# Mutational analysis of a minibinder against toxin Doc

The target was toxin Doc from Clostridiaceae.

Target sequence: MKYISLEYIIKLHDKMIGITGGSKGIRDIELLKSSIENSRATFGGEDLYPTAESKCANICFNIIKNHAFVDCNKRTGIYVMLMLLEYNNIKLTRCAILA

Starting binder sequence: MSESEAKKLAKIVAKGLKSDDDDDEELKKKLKKIFEKNPDAAKAITKLVRAFRKSSSPEEFVRAAKSFISIARKYKNEEFKEAAERIMELLIRQ

Computed backbone of the complex, before any changes:
Amino acid sequence: MKYISLEYIIKLHDKMIGITGGSKGIRDIELLKSSIENSRATFGGEDLYPTAESKCANICFNIIKNHAFVDCNKRTGIYVMLMLLEYNNIKLTRCAILA
Amino acid sequence: MSESEAKKLAKIVAKGLKSDDDDDEELKKKLKKIFEKNPDAAKAITKLVRAFRKSSSPEEFVRAAKSFISIARKYKNEEFKEAAERIMELLIRQ
Repeated sequence: MKYISLEYIIKLHDKMIGITGGSKGIRDIELLKSSIENSRATFGGEDLYPTAESKCANICFNIIKNHAFVDCNKRTGIYVMLMLLEYNNIKLTRCAILA
Repeated sequence: MSESEAKKLAKIVAKGLKSDDDDDEELKKKLKKIFEKNPDAAKAITKLVRAFRKSSSPEEFVRAAKSFISIARKYKNEEFKEAAERIMELLIRQ
């Protein structure tokens, strides 16, 4: 699975704030890093989230649950999931959701 | 999907996001009326709404999201892609 950078995820969050409103800022950058890296977790040498779909869904959950941003964690989690899925050739929408 | 059906879908999902667990069967029934030819889609959307409404375990959330993604990929028509888009817009606005 292809990942997007931490900086790009932060840019997606800033874009979401600009569209929907809310307070900018990262509450905990290390939680944001771990929210993404947990999707790579293994057990017994095998991925806990073996597919792109499962990895993207895990990242969405982790961003929401860990509350790494000051605001818009649910919105950002969903947006990151959709962009990651599309980056991996899985298009759920016409890519016009936030245009 | 007609403009009327899309508006109806948005209302059903929005109400489902604010409802208690007891209303999940009603949500499923209403979605089945919209997705008569795609009963798996109604089920997948119900699970997704439930996962976002309440605190889910990571496993439950991933399972619901995977089910929705699988249905969206299986039904590669513009009708379901439009429905998926409207559902994501509603979830984002939460």

All structures and binding outcomes were computed, and none was measured experimentally.

## 1. Phe52Ile and Glu85Asp

The model suggested that Phe52Ile with Glu85Asp left affinity lower than in the starting design, which remained the incumbent. Ile52 added packing against target Ile64. The shorter Asp85 hydrogen-bonded to target Thr93 and the Arg94 backbone but gave up the Arg94 salt bridge. Binder Ile92 also lost hold of target Arg75 and Ile78, so the losses may have outweighed the gains.

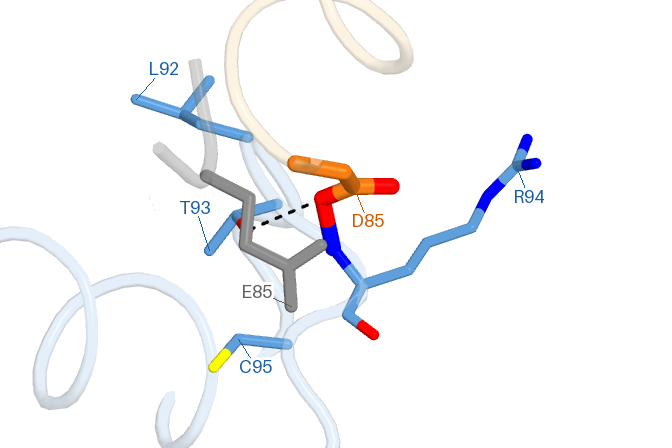
Glu85Asp near target Thr93 and Arg94, with the old binder laid onto the new pose (old side chain gray, new orange, target residues blue). Each close-up shows one of several predicted models, with close polar atoms joined by dashes; the text follows the consensus of the predictions, so the two can differ.

## 2. Phe61Tyr, Val62Phe, Phe68Tyr and Leu91Phe

The Phe61Tyr, Val62Phe, Phe68Tyr and Leu91Phe design was predicted to perform far worse than the incumbent. It could not be placed reliably. Binder Val62 had nestled among target Tyr49, Ser54, Ala57 and Asn58, where a ring might not fit, although every mutation here added bulk.

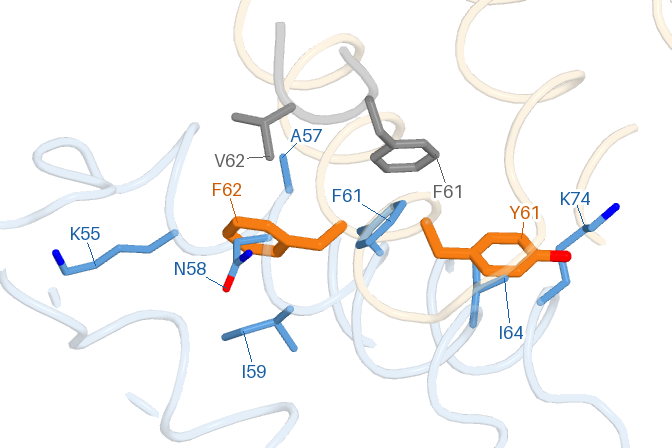
Val62Phe and Phe61Tyr laid onto the earlier pose, near target Ala57, Asn58 and Phe61.

## 3. Phe61His, Ala72Ser, Arg73Glu and Glu89Gln

Relative to the incumbent, Phe61His, Ala72Ser, Arg73Glu and Glu89Gln made the predicted interaction much weaker. No dependable pose emerged. Binder Arg73 had formed a salt bridge with target Glu53, so reversing its charge plausibly caused repulsion. His61 also put a polar ring where phenylalanine had packed against target Cys60 and Phe61.

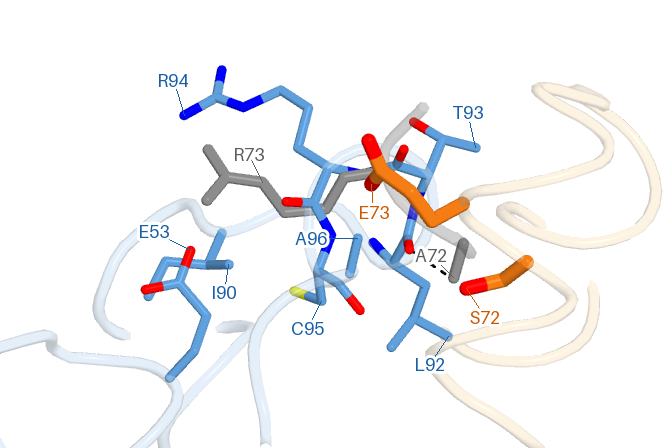
Arg73Glu and Ala72Ser near target Glu53, Ile90 and Leu92.

## 4. Ala65Val and Ile92Met

With Ala65Val and Ile92Met, predicted affinity was raised, and this design became the incumbent. Binder Ala65 had only grazed target Ala57, whereas valine packed against both Ala57 and Met81, probably filling spare hydrophobic space. Met92 kept the backbone hydrogen bond to target Arg75 and traded packing on Leu98 for packing on Arg75. Neither mutation was tested alone.

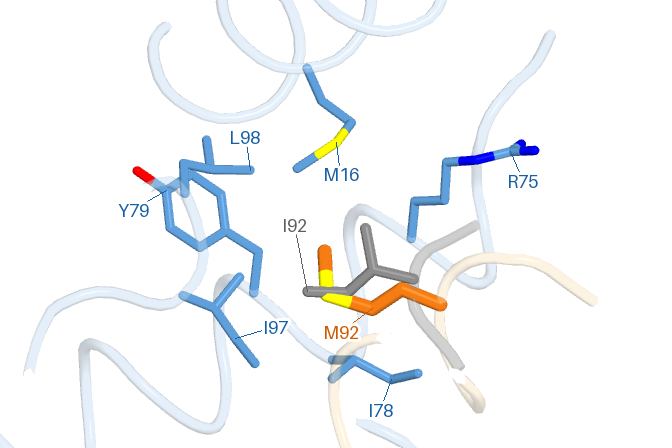
Ile92Met among target Met16, Arg75, Ile78 and Ile97.

## 5. Pro58Thr and Lys81Asp

Once Pro58Thr and Lys81Asp were in place, the binder was expected to bind about as before, and the incumbent stood. Thr58 retained target Phe61 and reached Tyr49. Asp81 lost lysine's contact with target Arg94, and the salt bridge from binder Glu85 disappeared, perhaps offsetting the added packing.

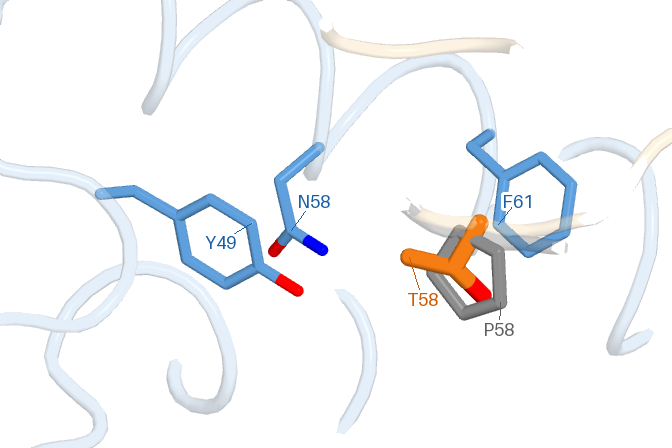
Pro58Thr near target Tyr49, Asn58 and Phe61.

## 6. Ile69His, Glu82Asp, Ala84Tyr and Gln94Lys

Introducing Ile69His, Glu82Asp, Ala84Tyr and Gln94Lys gave a steep decline in predicted binding. The complex could not be modelled with confidence. Binder Ile69 had rested against target Glu53, Leu85 and Leu92, a largely hydrophobic site that may suit histidine poorly. Lys94 also brought a positive charge to a position beside target Lys74.

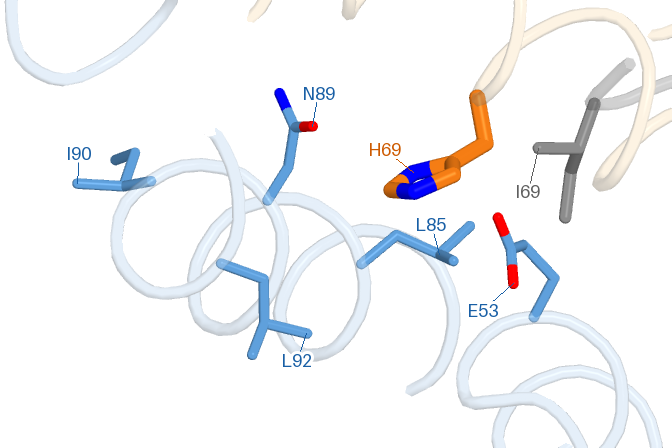
Ile69His near target Glu53, Leu85 and Leu92.

## 7. Glu85Met and Gln94Asp

The model suggested that Glu85Met with Gln94Asp left affinity below the incumbent's. Uncharged Met85 could not keep the salt bridge to target Arg94, from which binder Glu78 and Lys81 also withdrew. Asp94 only brushed target Lys74 and Arg75 despite its complementary charge. New packing by binder Phe52 on target Cys60 and Ile64 apparently did not compensate.

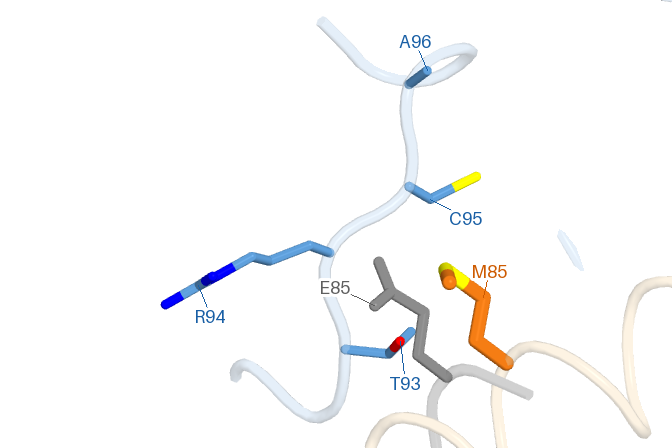
Glu85Met near target Thr93 and Arg94.

## 8. Thr46Ile, Phe52Met, Glu82Lys and Glu85Ala

The Thr46Ile, Phe52Met, Glu82Lys and Glu85Ala design performed far worse than the incumbent in the predictions. Ile46 stayed off the interface, and Met52 preserved packing on target Ile78. Both replaced glutamates had engaged target Arg94, and neither successor did. Removing these acids while adding a lysine probably made the surface less hospitable to that arginine.

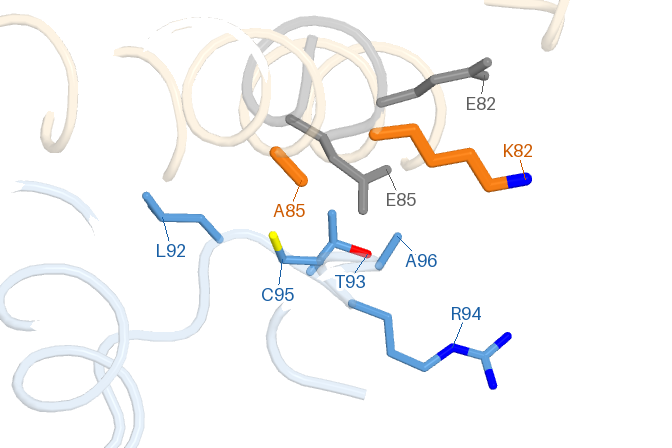
Glu85Ala and Glu82Lys near target Thr93, Arg94 and Cys95.

## 9. Phe61Leu, Ile69Val, Glu82His and Glu89Ser

Relative to the incumbent, Phe61Leu, Ile69Val, Glu82His and Glu89Ser greatly weakened the computed interaction. No credible pose was found. Leu61 and Val69 were smaller than the residues they replaced and may have underfilled their hydrophobic sites, while His82 removed an acid beside target Arg94.

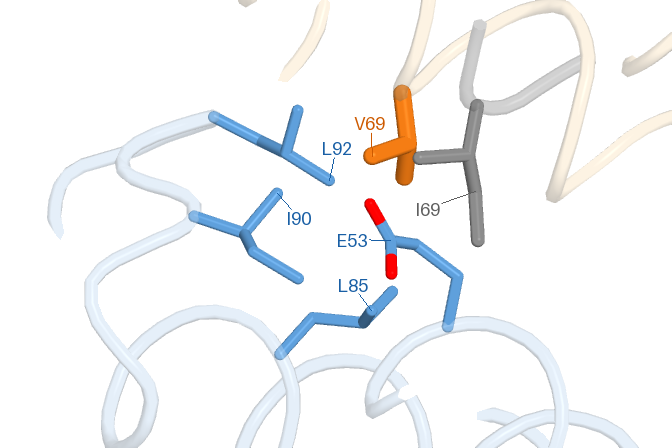
Ile69Val near target Glu53, Leu85 and Leu92.

## 10. Lys54Arg and Ser57Tyr

With Lys54Arg and Ser57Tyr, predicted affinity was neither clearly raised nor lowered, and the incumbent was retained. Both lay in a binder loop at the margin of the interface. Arg54, like lysine, made no lasting contact, and Tyr57 skimmed target Phe61 much as serine had.

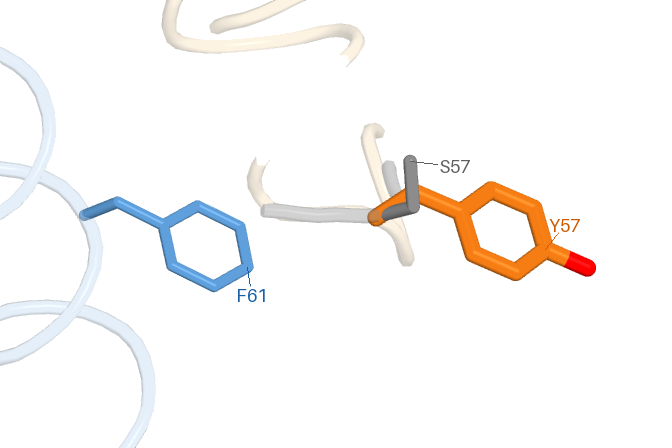
Ser57Tyr beside target Phe61.

## 11. Ala14Leu, Lys30Thr, Pro58Val and Lys66Ala

Once Ala14Leu, Lys30Thr, Pro58Val and Lys66Ala were in place, the binder was predicted to bind more tightly, making this the new incumbent. Binder positions 14 and 30 lay away from the target. Val58 still packed on target Phe61, and Ala66 on Glu53 and Ser54, so contacts at the mutated sites did not explain the gain. Elsewhere, binder Phe52 reached target Cys60 and binder Gln94 hydrogen-bonded to target Lys74, either of which may have helped.

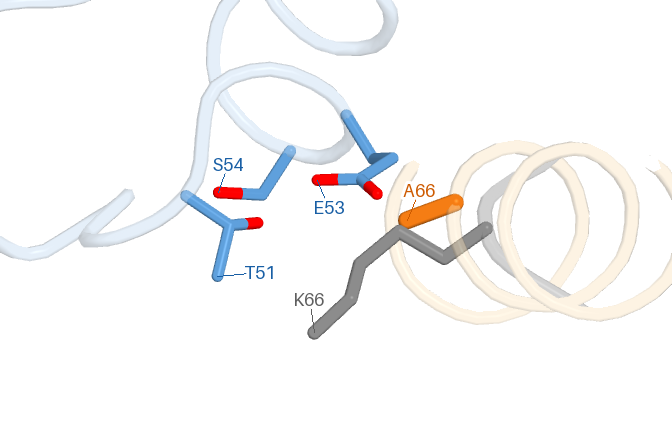
Lys66Ala near target Glu53 and Ser54.

## 12. Ile69Met and Glu82Leu

Introducing Ile69Met and Glu82Leu brought a large drop in predicted binding. The pose shifted: Met69 kept target Leu92 but exchanged Glu53 and Leu85 for Leu82. The binder's own Leu82 made no stable contact, its Ala66 left the target, and its Glu85 lost the salt bridge to target Arg94. Isoleucine's branched shape, the acid, or both may have held the binder in register.

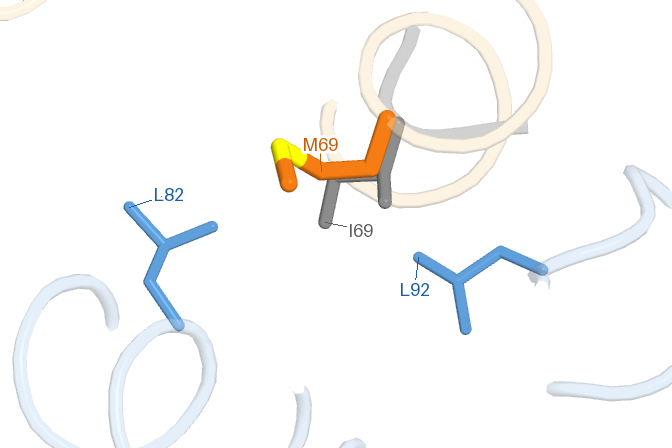
Ile69Met near target Leu82 and Leu92, with the old binder laid onto the new pose.

## 13. Val58Ala and Phe61Tyr

The model suggested that Val58Ala with Phe61Tyr left affinity lower than the incumbent's. Both new residues still met target Phe61, but binder Tyr61 and Phe52 lost target Cys60. A smaller side chain and an added hydroxyl may have loosened this hydrophobic cluster, despite a new salt bridge from binder Glu82 to target Arg94.

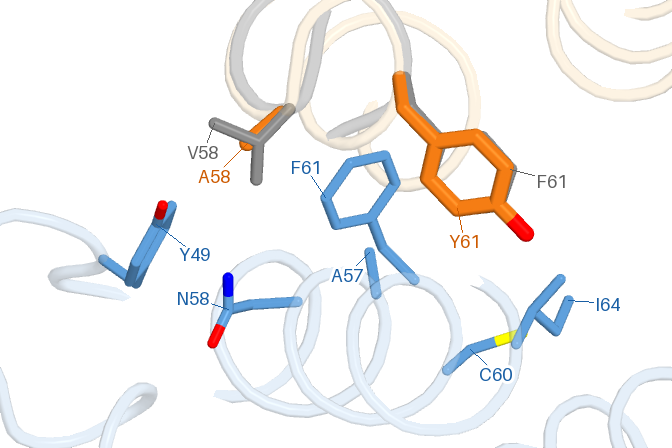
Phe61Tyr and Val58Ala near target Cys60 and Phe61.

## 14. Val62Ile and Glu78Asp

The Val62Ile and Glu78Asp design was predicted to perform worse than the incumbent. Ile62 touched the same target residues as valine, and Asp78 packed against target Arg94, but binder Ala66 lost target Ser54. The extra methylene at position 62 may have nudged the helix away, though the contacts offered little further explanation.

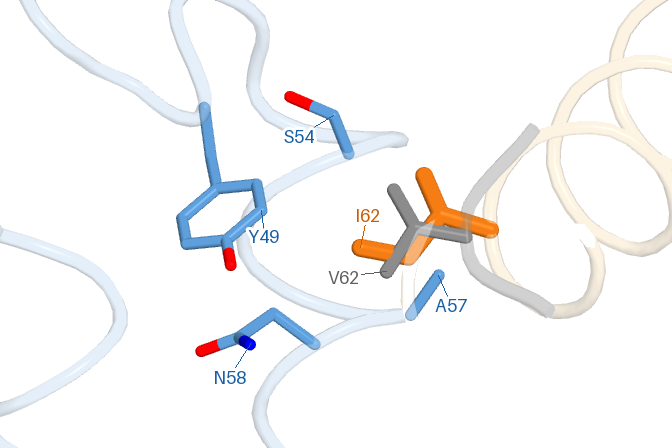
Val62Ile among target Tyr49, Ser54, Ala57 and Asn58.

## 15. Phe61Glu and Leu91His

Relative to the incumbent, Phe61Glu and Leu91His made the modelled interaction far weaker. The binder's placement became uncertain. Its Leu91 had made only glancing contact with target Lys74 and Ile78, so the likelier cause was putting a charge against the nonpolar target Cys60 and Phe61.

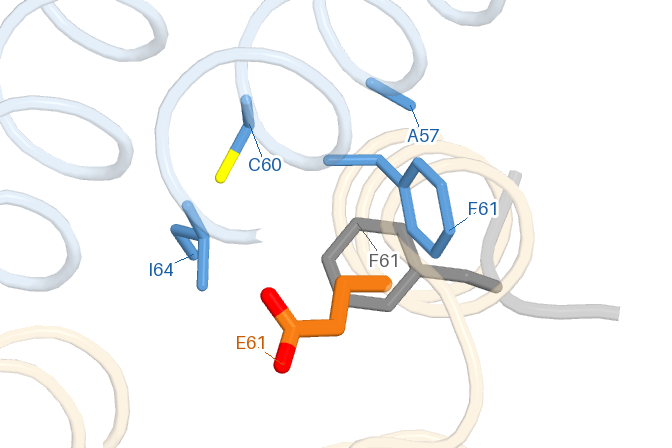
Phe61Glu laid onto the earlier pose, near target Cys60, Phe61 and Ile64.

## 16. Ala72Ser and Glu85Ser

With Ala72Ser and Glu85Ser, predicted affinity was raised, and the design replaced the incumbent. Ser72 remained marginal to target Leu92. Ser85 kept packing on target Thr93 and hydrogen-bonded to the Arg94 backbone, while binder Glu78 took over the salt bridge. Asp85 had made a similar backbone bond in design 1 without an overall gain, so the benefit may have depended on also preserving a salt bridge.

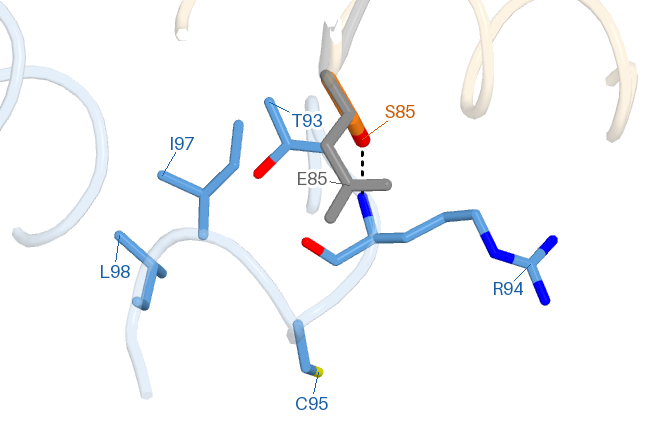
Glu85Ser near target Thr93, Arg94 and Cys95.

## Final design and requirements of the target

Design 16 was the best overall, with a confidently modelled interface and far better predicted binding than the start. It carried Ala14Leu, Lys30Thr, Pro58Val, Ala65Val, Lys66Ala, Ala72Ser, Glu85Ser and Ile92Met.

Final sequence: MSESEAKKLAKIVLKGLKSDDDDDEELKKTLKKIFEKNPDAAKAITKLVRAFRKSSSVEEFVRAVASFISISRKYKNEEFKEAASRIMELLMRQ

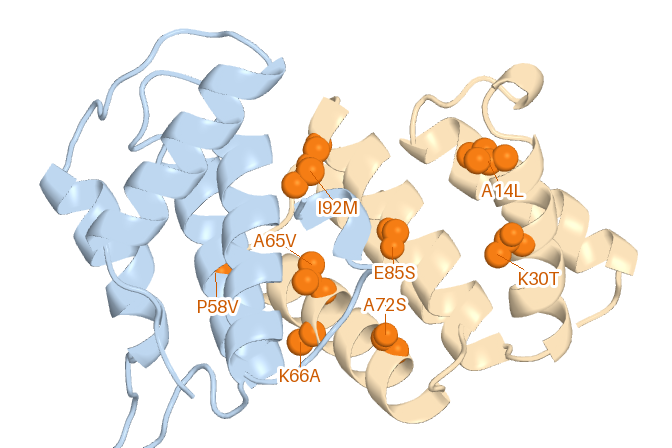
The final complex, with the target pale blue, the binder pale orange and side chains differing from the start as orange spheres.

The predictions favored closely fitted hydrophobic residues along the binder's fourth helix: Val58 and Phe61 against target Phe61, Val62 and Val65 around target Ala57, and Ile69 against target Leu85 and Leu92. Binder Phe52, Met88 and Met92 extended this surface over target Ile78, Met81 and Leu82.

Among polar contacts, they favored binder Arg73 opposite target Glu53 and binder Gln94 beside target Lys74. Target Arg94 was best served by binder Glu78 and Glu82 at its side chain and Ser85 at its backbone.

The predictions argued against replacing binder Phe61, Ile69 or Glu82, enlarging Val62, reversing the charge of Arg73, or leaving target Arg94 without an acidic partner. Because mutations always came in groups, and Ile69 never changed without Glu82, each single-position preference remained an inference.